Client: The site is a mostly helical surface where tyrosines and leucines lie among charged and amide side chains. How does a small binder cover the greasy parts while satisfying the polar ones? The target is a RiboL-PSP-HEPN domain-containing protein from Burkholderiales, possibly a single domain of it.

Target sequence: MTDQEIYNLYLAQSENVRALLKAIDGVVRDINHQIRKGDDFQVSIKTKMLALTYSAWSEAQFVQILYTPNSFSSSEIKKISEEKERQGIARGWRCMLTLASQKIENDEVKKIISQRLTALINLVKIYIEQPATIRNKIAHGQWVRALNSKNTRENARLSSALASLDPVFIEKMVKVHQCLGRIVRDLVQSPKNGFDSWYKKNIENLERYLEDTKDWNLASKTAVLIRKPITRKP

Starting 77-residue minibinder: MSESLLSSAPGMSDEESFREFKRIAEEFGLNAGRLINLVNAKIQGEDMLPSSDPEIRERLLKAYRRFLEVRERYRRR

In silico complex, binder last:
């Protein structure tokens, strides 16, 4: 694949990423509206719409990051793509993070990169890998009751997970995915300047965000939103 | 004044924009992908985190402004 072809694909995927992020924002606003109306069924249904829109956005951003111009070689792109196709997007992310970390030329960063990579891979596990099963059920029309992998019985555990799917957690998944993308791009675009305080700052900012929001969920968001003055309209 | 890389403003094909990004990045001693990503982030209205190195950050911002001037010249031709 030529550098020009990679650039053209990057531009195309950037348009998809922008459109899908706007769609995510729109679905979140719709969910907030339904929360204020007390319409629990619509909150649940629109949360599945949010999960689908997030899934599409996540796939688009992965490809956008992969085709960042002058960053990954054609052989690296092929390796990352093959891991993703063979074992799913979480394995693609692990491969991409590993290859990006290997580009660092700064000796100070090399001393700590293994520790940082382990932490990033754990974020992939929690925010990308673990949610994938529910996302796949939703994509196949199992929004209320989930079936087992062969569709021969209900999977009660997954049906319970569908019922408890939290739109606030999906918003956290967006933030984590965006942070991982920034970290990959920072790593591959600054190999000679290696250790960059903004690389470290991105990790620390994400960790602070996750700690500050650890108790933020649909229930606490609902409590905040329903305290606002009610405008009675037909 | 941020503008879309893929703005409807006339003047630049994908091939022309890539050539200009590479030329400008080389002039400023920068990775072209970094300049392209900065322009794209400006389109999205993201707070792009350029390099923590003040010299690299300054060069990136100068290169960004040069690209806007080049894009404007293409639009006027």
């Amino acid at each position: 694949m030529t550098d020009q072809e990679i650039y053209n694909l990057y531009l195309a995927q950037s348009e998809n990423v922008r459109a899908l992020l706007k769609a995510i924002d729109g679905v979140v606003r719709d969910i907030n509206h339904q929360i204020r109306k007390g319409d629990d069924f619509q909150v649940s249904i629109k949360t599945k719409m949010l999960a689908l829109t997030y899934s599409a956005w996540s796939e688009a951003q992965f490809v956008q990051i992969l085709y960042t111009p002058n960053s990954f070689s054609s052989s690296e792109i092929k390796k990352i793509s093959e891991e993703k196709e063979r074992q799913g997007i979480a394995r693609g992310w692990r491969c991409m993070l590993t290859l990006a970390s290997q580009k660092i030329e700064n000796d100070e960063v090399k001393k700590i990169i293994s520790q940082r990579l382990t932490a990033l891979i754990n974020l992939v596990k929690i925010y990308i890998e673990q949610p994938a099963t529910i996302r796949n059920k939703i994509a196949h029309g199992q929004w209320v009751r989930a079936l087992n992998s062969k569709n021969t019985r209900e999977n009660a555990r997954l049906s319970s997970a569908l019922a408890s799917l939290d739109p606030v957690f999906i918003e956290k998944m967006v933030k984590v995915h965006q942070c991982l993308g920034r970290i990959v791009r920072d790593l591959v675009q600054s190999p000679k300047n290696g250790f960059d305080s903004w690389y470290k700052k991105n990790i620390e900012n994400l960790e602070r965000y996750l700690e500050d929001t650890k108790d933020w969920n649909l229930a606490s968001k609902t409590a905040v939103l329903i305290r606002k003055p009610i405008t009675r309209k037909p | 004044m941020s503008e879309s890389l893929l703005s409807s403003a006339p003047g630049m094909s994908d091939e022309e924009s890539f050539r200009e990004f590479k030329r400008i990045a080389e002039e400023f001693g920068l990775n072209a992908g970094r300049l392209i990503n900065l322009v794209n982030a400006k389109i999205q209205g993201e707070d792009m985190l350029p390099s923590s190195d003040p010299e690299i950050r300054e060069r990136l911002l100068k290169a960004y402004r040069r690209f806007l001037e080049v894009r404007e010249r293409y639009r006027r031709r």

Consultant: We can take it mutation by mutation, comparing each with the parent sequence, the best design so far. All structures and outcomes here come from computation rather than experiment.

Client: What does Phe18Leu do in the binder's second helix?

Consultant: It ranks about level with the parent sequence. Leucine keeps phenylalanine's contacts with target Gln4 and Tyr7 but drops Asp3. Elsewhere, binder Lys22 gains a salt bridge to that aspartate, while binder Asn40 loses its hydrogen bond to target Arg18. The ring appears dispensable.

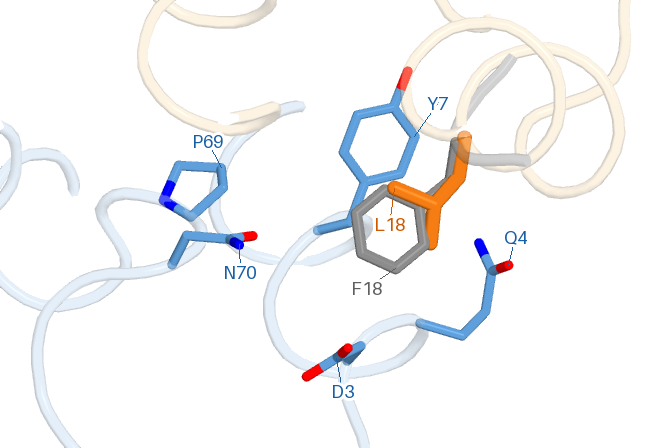
Phe18Leu near target Asp3, Gln4 and Tyr7, with the old side chain gray, the new one orange and target residues blue. Throughout, dashed lines are the polar contacts of just the one model drawn; only those that persist from model to model count as bonds in the text.

Client: And Ser17Val next door?

Consultant: Predicted binding is far weaker. Serine hydrogen-bonds to target Tyr7, and with valine the complex has no reliable modelled arrangement. Losing the hydroxyl or adding bulk could be responsible.

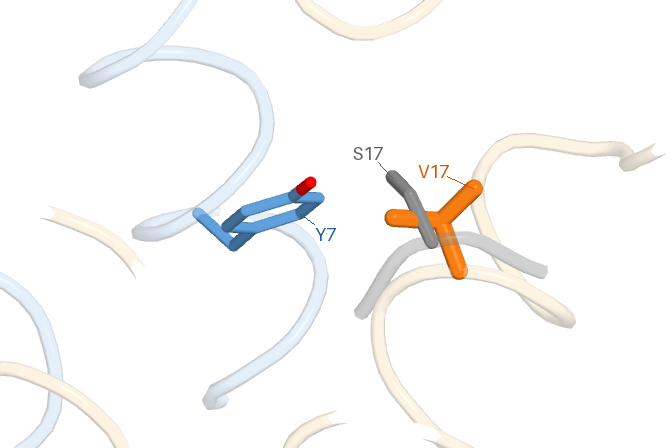
Ser17Val beside target Tyr7.

Client: What about Ser52Ala, in a loop?

Consultant: The calculation is indifferent. Serine hydrogen-bonds to target Ser197 and rests against it and Trp198, whereas alanine only grazes them. This hydrogen bond seems to contribute little.

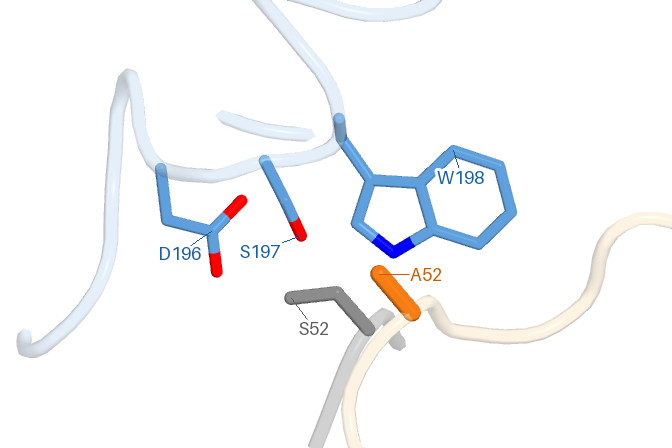
Ser52Ala near target Ser197 and Trp198.

Client: How does Asn31Leu fare?

Consultant: It is strongly disfavored by the calculation. This loop asparagine hydrogen-bonds to the backbone of target Asn70, which a leucine side chain cannot do. The variant cannot be docked with confidence, so that explanation remains an inference.

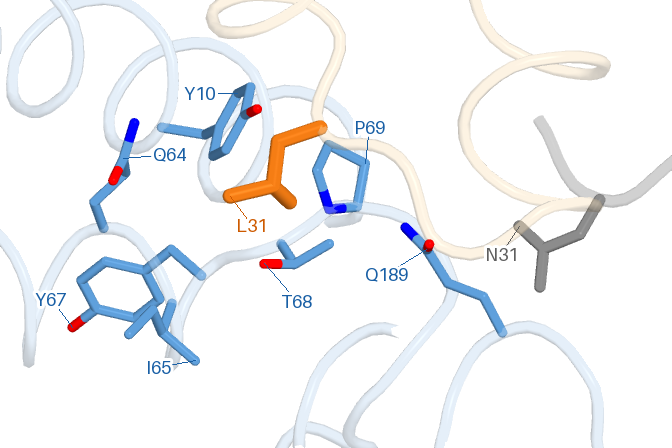
Asn31Leu laid onto the earlier design's pose, near target Thr68, Pro69 and Gln189.

Client: Does Arg57Ala, in the fourth helix, change anything?

Consultant: Predicted binding is essentially unchanged. Neither residue keeps a lasting contact with the target. A hydrogen bond appears between binder Ser7 and target Glu15, without evident benefit.

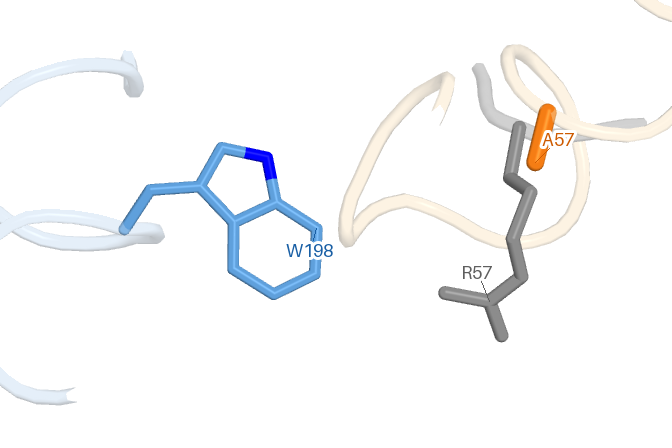
Arg57Ala with target Trp198.

Client: What happens with Leu49Tyr?

Consultant: It ranks much the same. Both side chains lean on target Trp198 from a binder loop, so the ring and hydroxyl apparently add nothing useful.

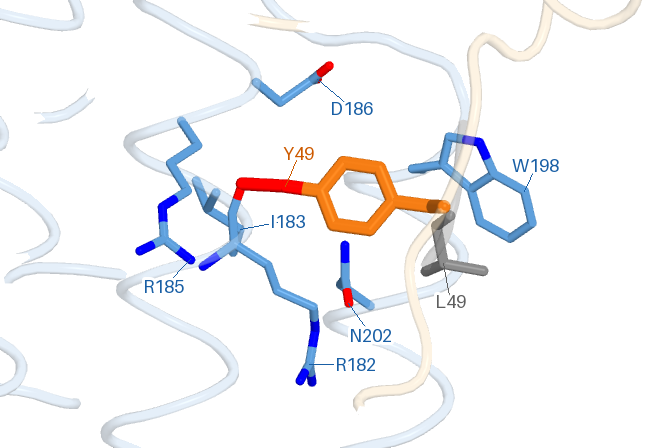
Leu49Tyr near target Arg182, Arg185 and Trp198.

Client: And the binder's Glu15Leu?

Consultant: That is a much poorer predicted binder. The glutamate, in the second helix, lies against target Gln4, and the leucine variant finds no dependable placement. This polar spot may suit a polar residue, but that contact hardly explains so large a drop.

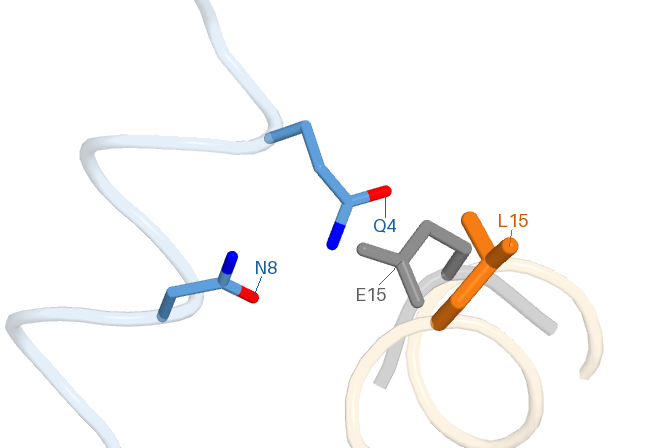
Glu15Leu near target Gln4 and Asn8.

Client: What of Leu5Ile, in the first helix?

Consultant: The ranking holds steady. Leucine has no persistent target contact and isoleucine merely brushes target Leu11, so the position looks peripheral.

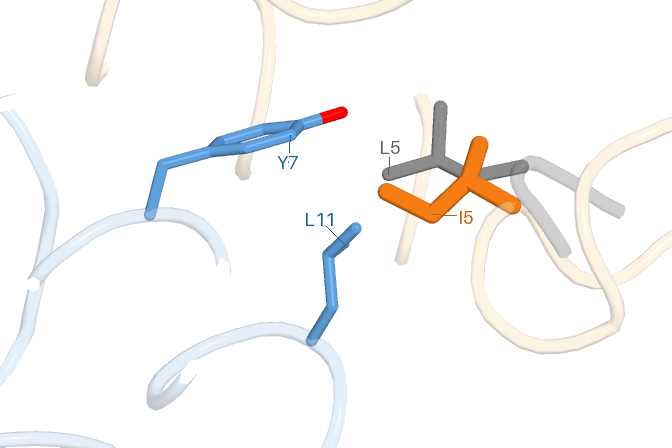
Leu5Ile near target Tyr7 and Leu11.

Client: How does Phe18Met compare?

Consultant: It is predicted to diminish binding. Methionine retains the contacts with target Asp3, Gln4 and Tyr7. Binder Asn40 loses its bond to target Arg18, but that also happens with the tolerated leucine. The contacts leave the difference unexplained, though methionine's flexibility may carry a cost.

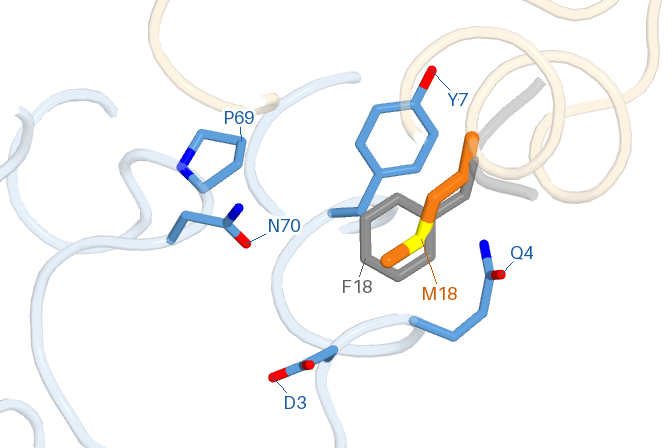
Phe18Met near target Asp3, Gln4 and Tyr7.

Client: What does Asp14Asn do?

Consultant: It is predicted to boost binding and becomes the parent sequence. Aspartate, in the second helix, rests on target Leu11. Asparagine keeps that contact and also touches and hydrogen-bonds to target Asn8. A neutral amide can donate hydrogen bonds and is easier to bury than a carboxylate, which plausibly outweighs the loss of binder Asn40's bond to target Ser14.

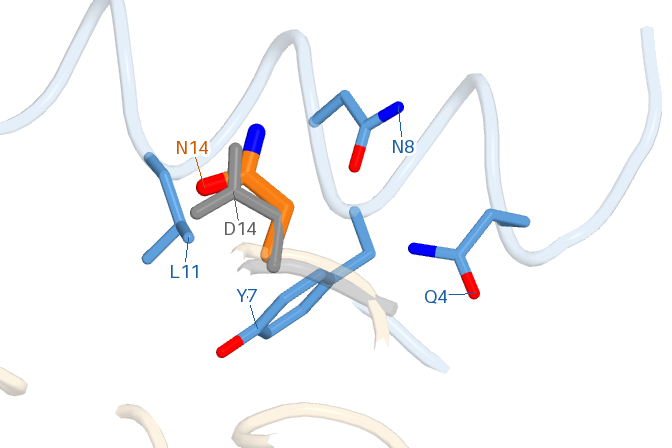
Asp14Asn near target Asn8 and Leu11.

Client: And Asn37Val, in the third helix?

Consultant: It ranks higher and is carried forward alongside Asn14. Asparagine hydrogen-bonds to target Tyr10 and Gln189, whereas valine nestles against Arg185 and Gln189. Their carbon stems can serve as a nonpolar surface, which may explain the gain. The backbone of binder Gly33 also gains a hydrogen bond to target Asn70, while binder Asn14 slips off target Leu11.

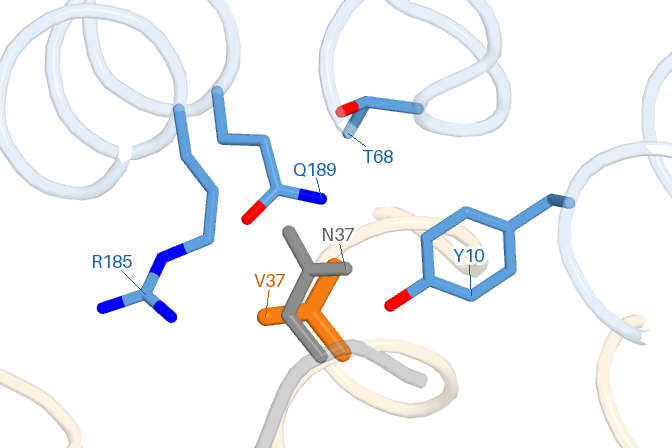
Asn37Val near target Tyr10, Arg185 and Gln189.

Client: What about Leu6Phe?

Consultant: It is neither favored nor disfavored. From the first helix, leucine contacts target Glu15 and Arg18, with a backbone hydrogen bond to the arginine. Phenylalanine keeps these and reaches target Ala19 and Lys22, and binder Ser4 bonds to target Glu15. More contact need not mean stronger predicted binding.

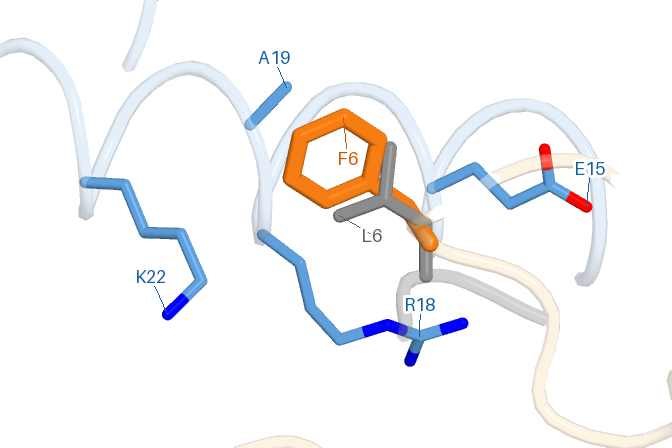
Leu6Phe near target Glu15, Arg18, Ala19 and Lys22.

Client: How does Gln44Lys turn out?

Consultant: Predicted binding is weaker. Both residues lie against target Arg18 from the third helix, but lysine brings a positive charge close to it, making repulsion the likely cause. Binder Gly33 also loses its bond to target Asn70.

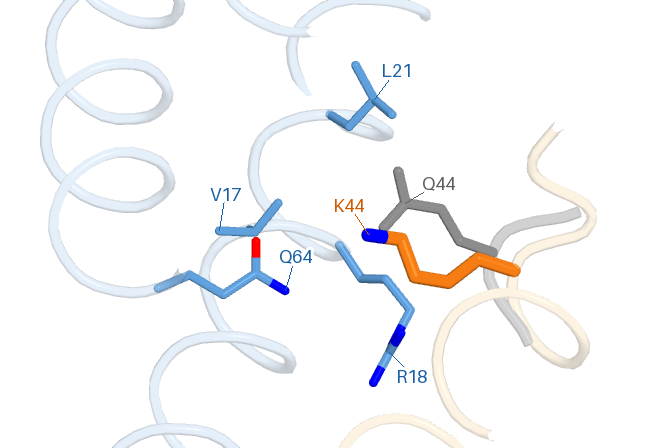
Gln44Lys near target Val17 and Arg18.

Client: And Ile36Thr, in the same helix?

Consultant: It ranks far lower. Threonine still touches target Tyr7, Tyr10 and Pro69, as isoleucine does. Being smaller and polar, it probably fills this hydrophobic cluster poorly and buries a hydroxyl without a partner.

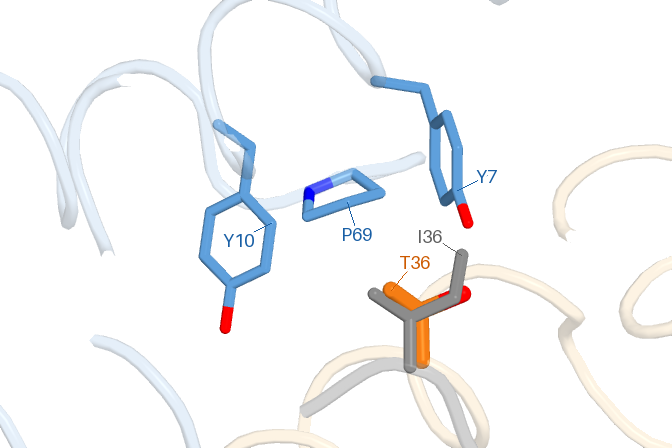
Ile36Thr among target Tyr7, Tyr10 and Pro69.

Client: What does Glu46Trp give?

Consultant: A poorer predicted binder. The loop glutamate forms a salt bridge with target Arg185, which tryptophan trades for contact with target Val17. The bond from binder Gly33 to target Asn70 goes too. The added nonpolar contact seems insufficient to repay these losses.

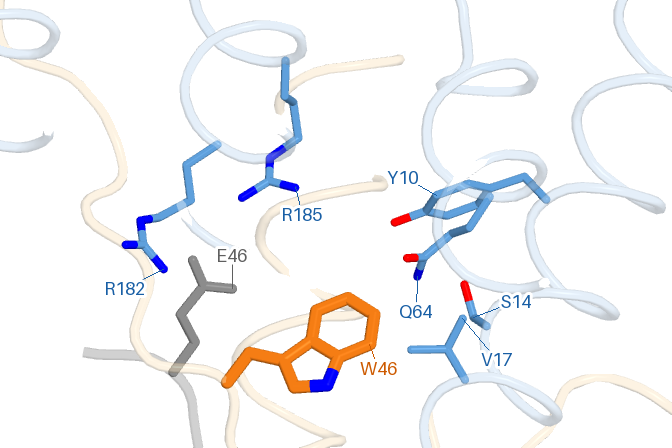
Glu46Trp near target Val17 and Arg185.

Client: What about Ser17Met?

Consultant: It is predicted to diminish binding sharply. The hydrogen bond to target Tyr7 disappears, and methionine only skims target Leu11. Binder Asn14 loses its hold on target Asn8, and binder Gly33 its bond to target Asn70. Together with valine, this suggests the position needs a small hydrogen-bonding residue, though size and polarity are not separated.

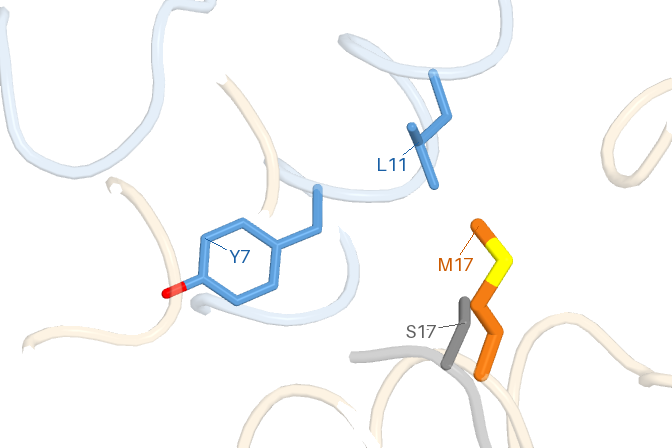
Ser17Met near target Tyr7 and Leu11.

Client: And Ile36Asn?

Consultant: The calculation heavily disfavors it. Isoleucine sits among target Tyr7, Tyr10 and Pro69, while asparagine leaves no trustworthy model of the complex. As with threonine, a polar group seems ill suited to these rings.

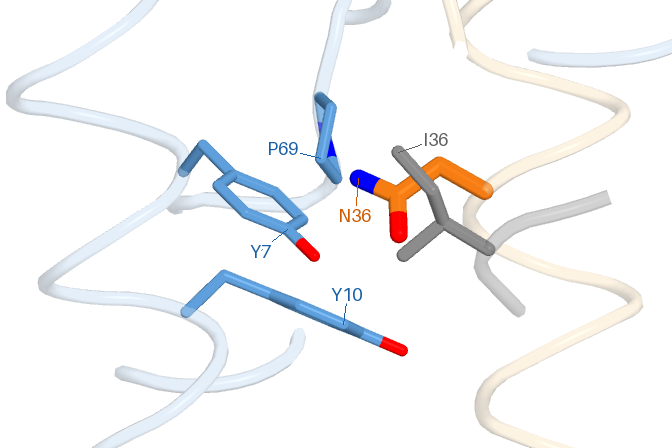
Ile36Asn with target Tyr7, Tyr10 and Pro69.

Client: Which design is best overall?

Consultant: Asp14Asn + Asn37Val, which ranks far above the start and has a confidently predicted interface.

Final sequence: MSESLLSSAPGMSNEESFREFKRIAEEFGLNAGRLIVLVNAKIQGEDMLPSSDPEIRERLLKAYRRFLEVRERYRRR

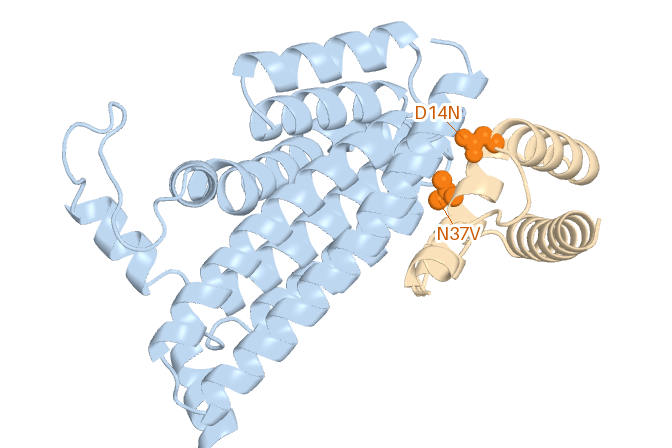
The final complex, with the target pale blue, the binder pale orange and the side chains changed by Asp14Asn + Asn37Val as orange spheres.

Client: So what does this target want from a binder?

Consultant: The predictions favor a hydrophobic center with well-matched polar partners around it. Binder Ile36 fits among target Tyr7, Tyr10 and Pro69, and binder Ser17 hydrogen-bonds to Tyr7, which is also covered by binder Phe21 and by phenylalanine or leucine at 18. They favor a neutral amide at binder position 14 facing target Asn8, and valine at 37 against target Arg185 and Gln189, with binder Glu46 complementing that arginine's charge. Binder Asn31 and Glu15 are best kept, although neither makes a steady target contact in the final model.

The calculation disfavors polar residues at binder position 36, larger nonpolar ones at 17, leucine at 15 or 31, methionine at 18, tryptophan at 46 and a positive charge at 44, beside target Arg18. Binder positions 5, 6, 49, 52 and 57 tolerate the mutations tried, without predicted gain.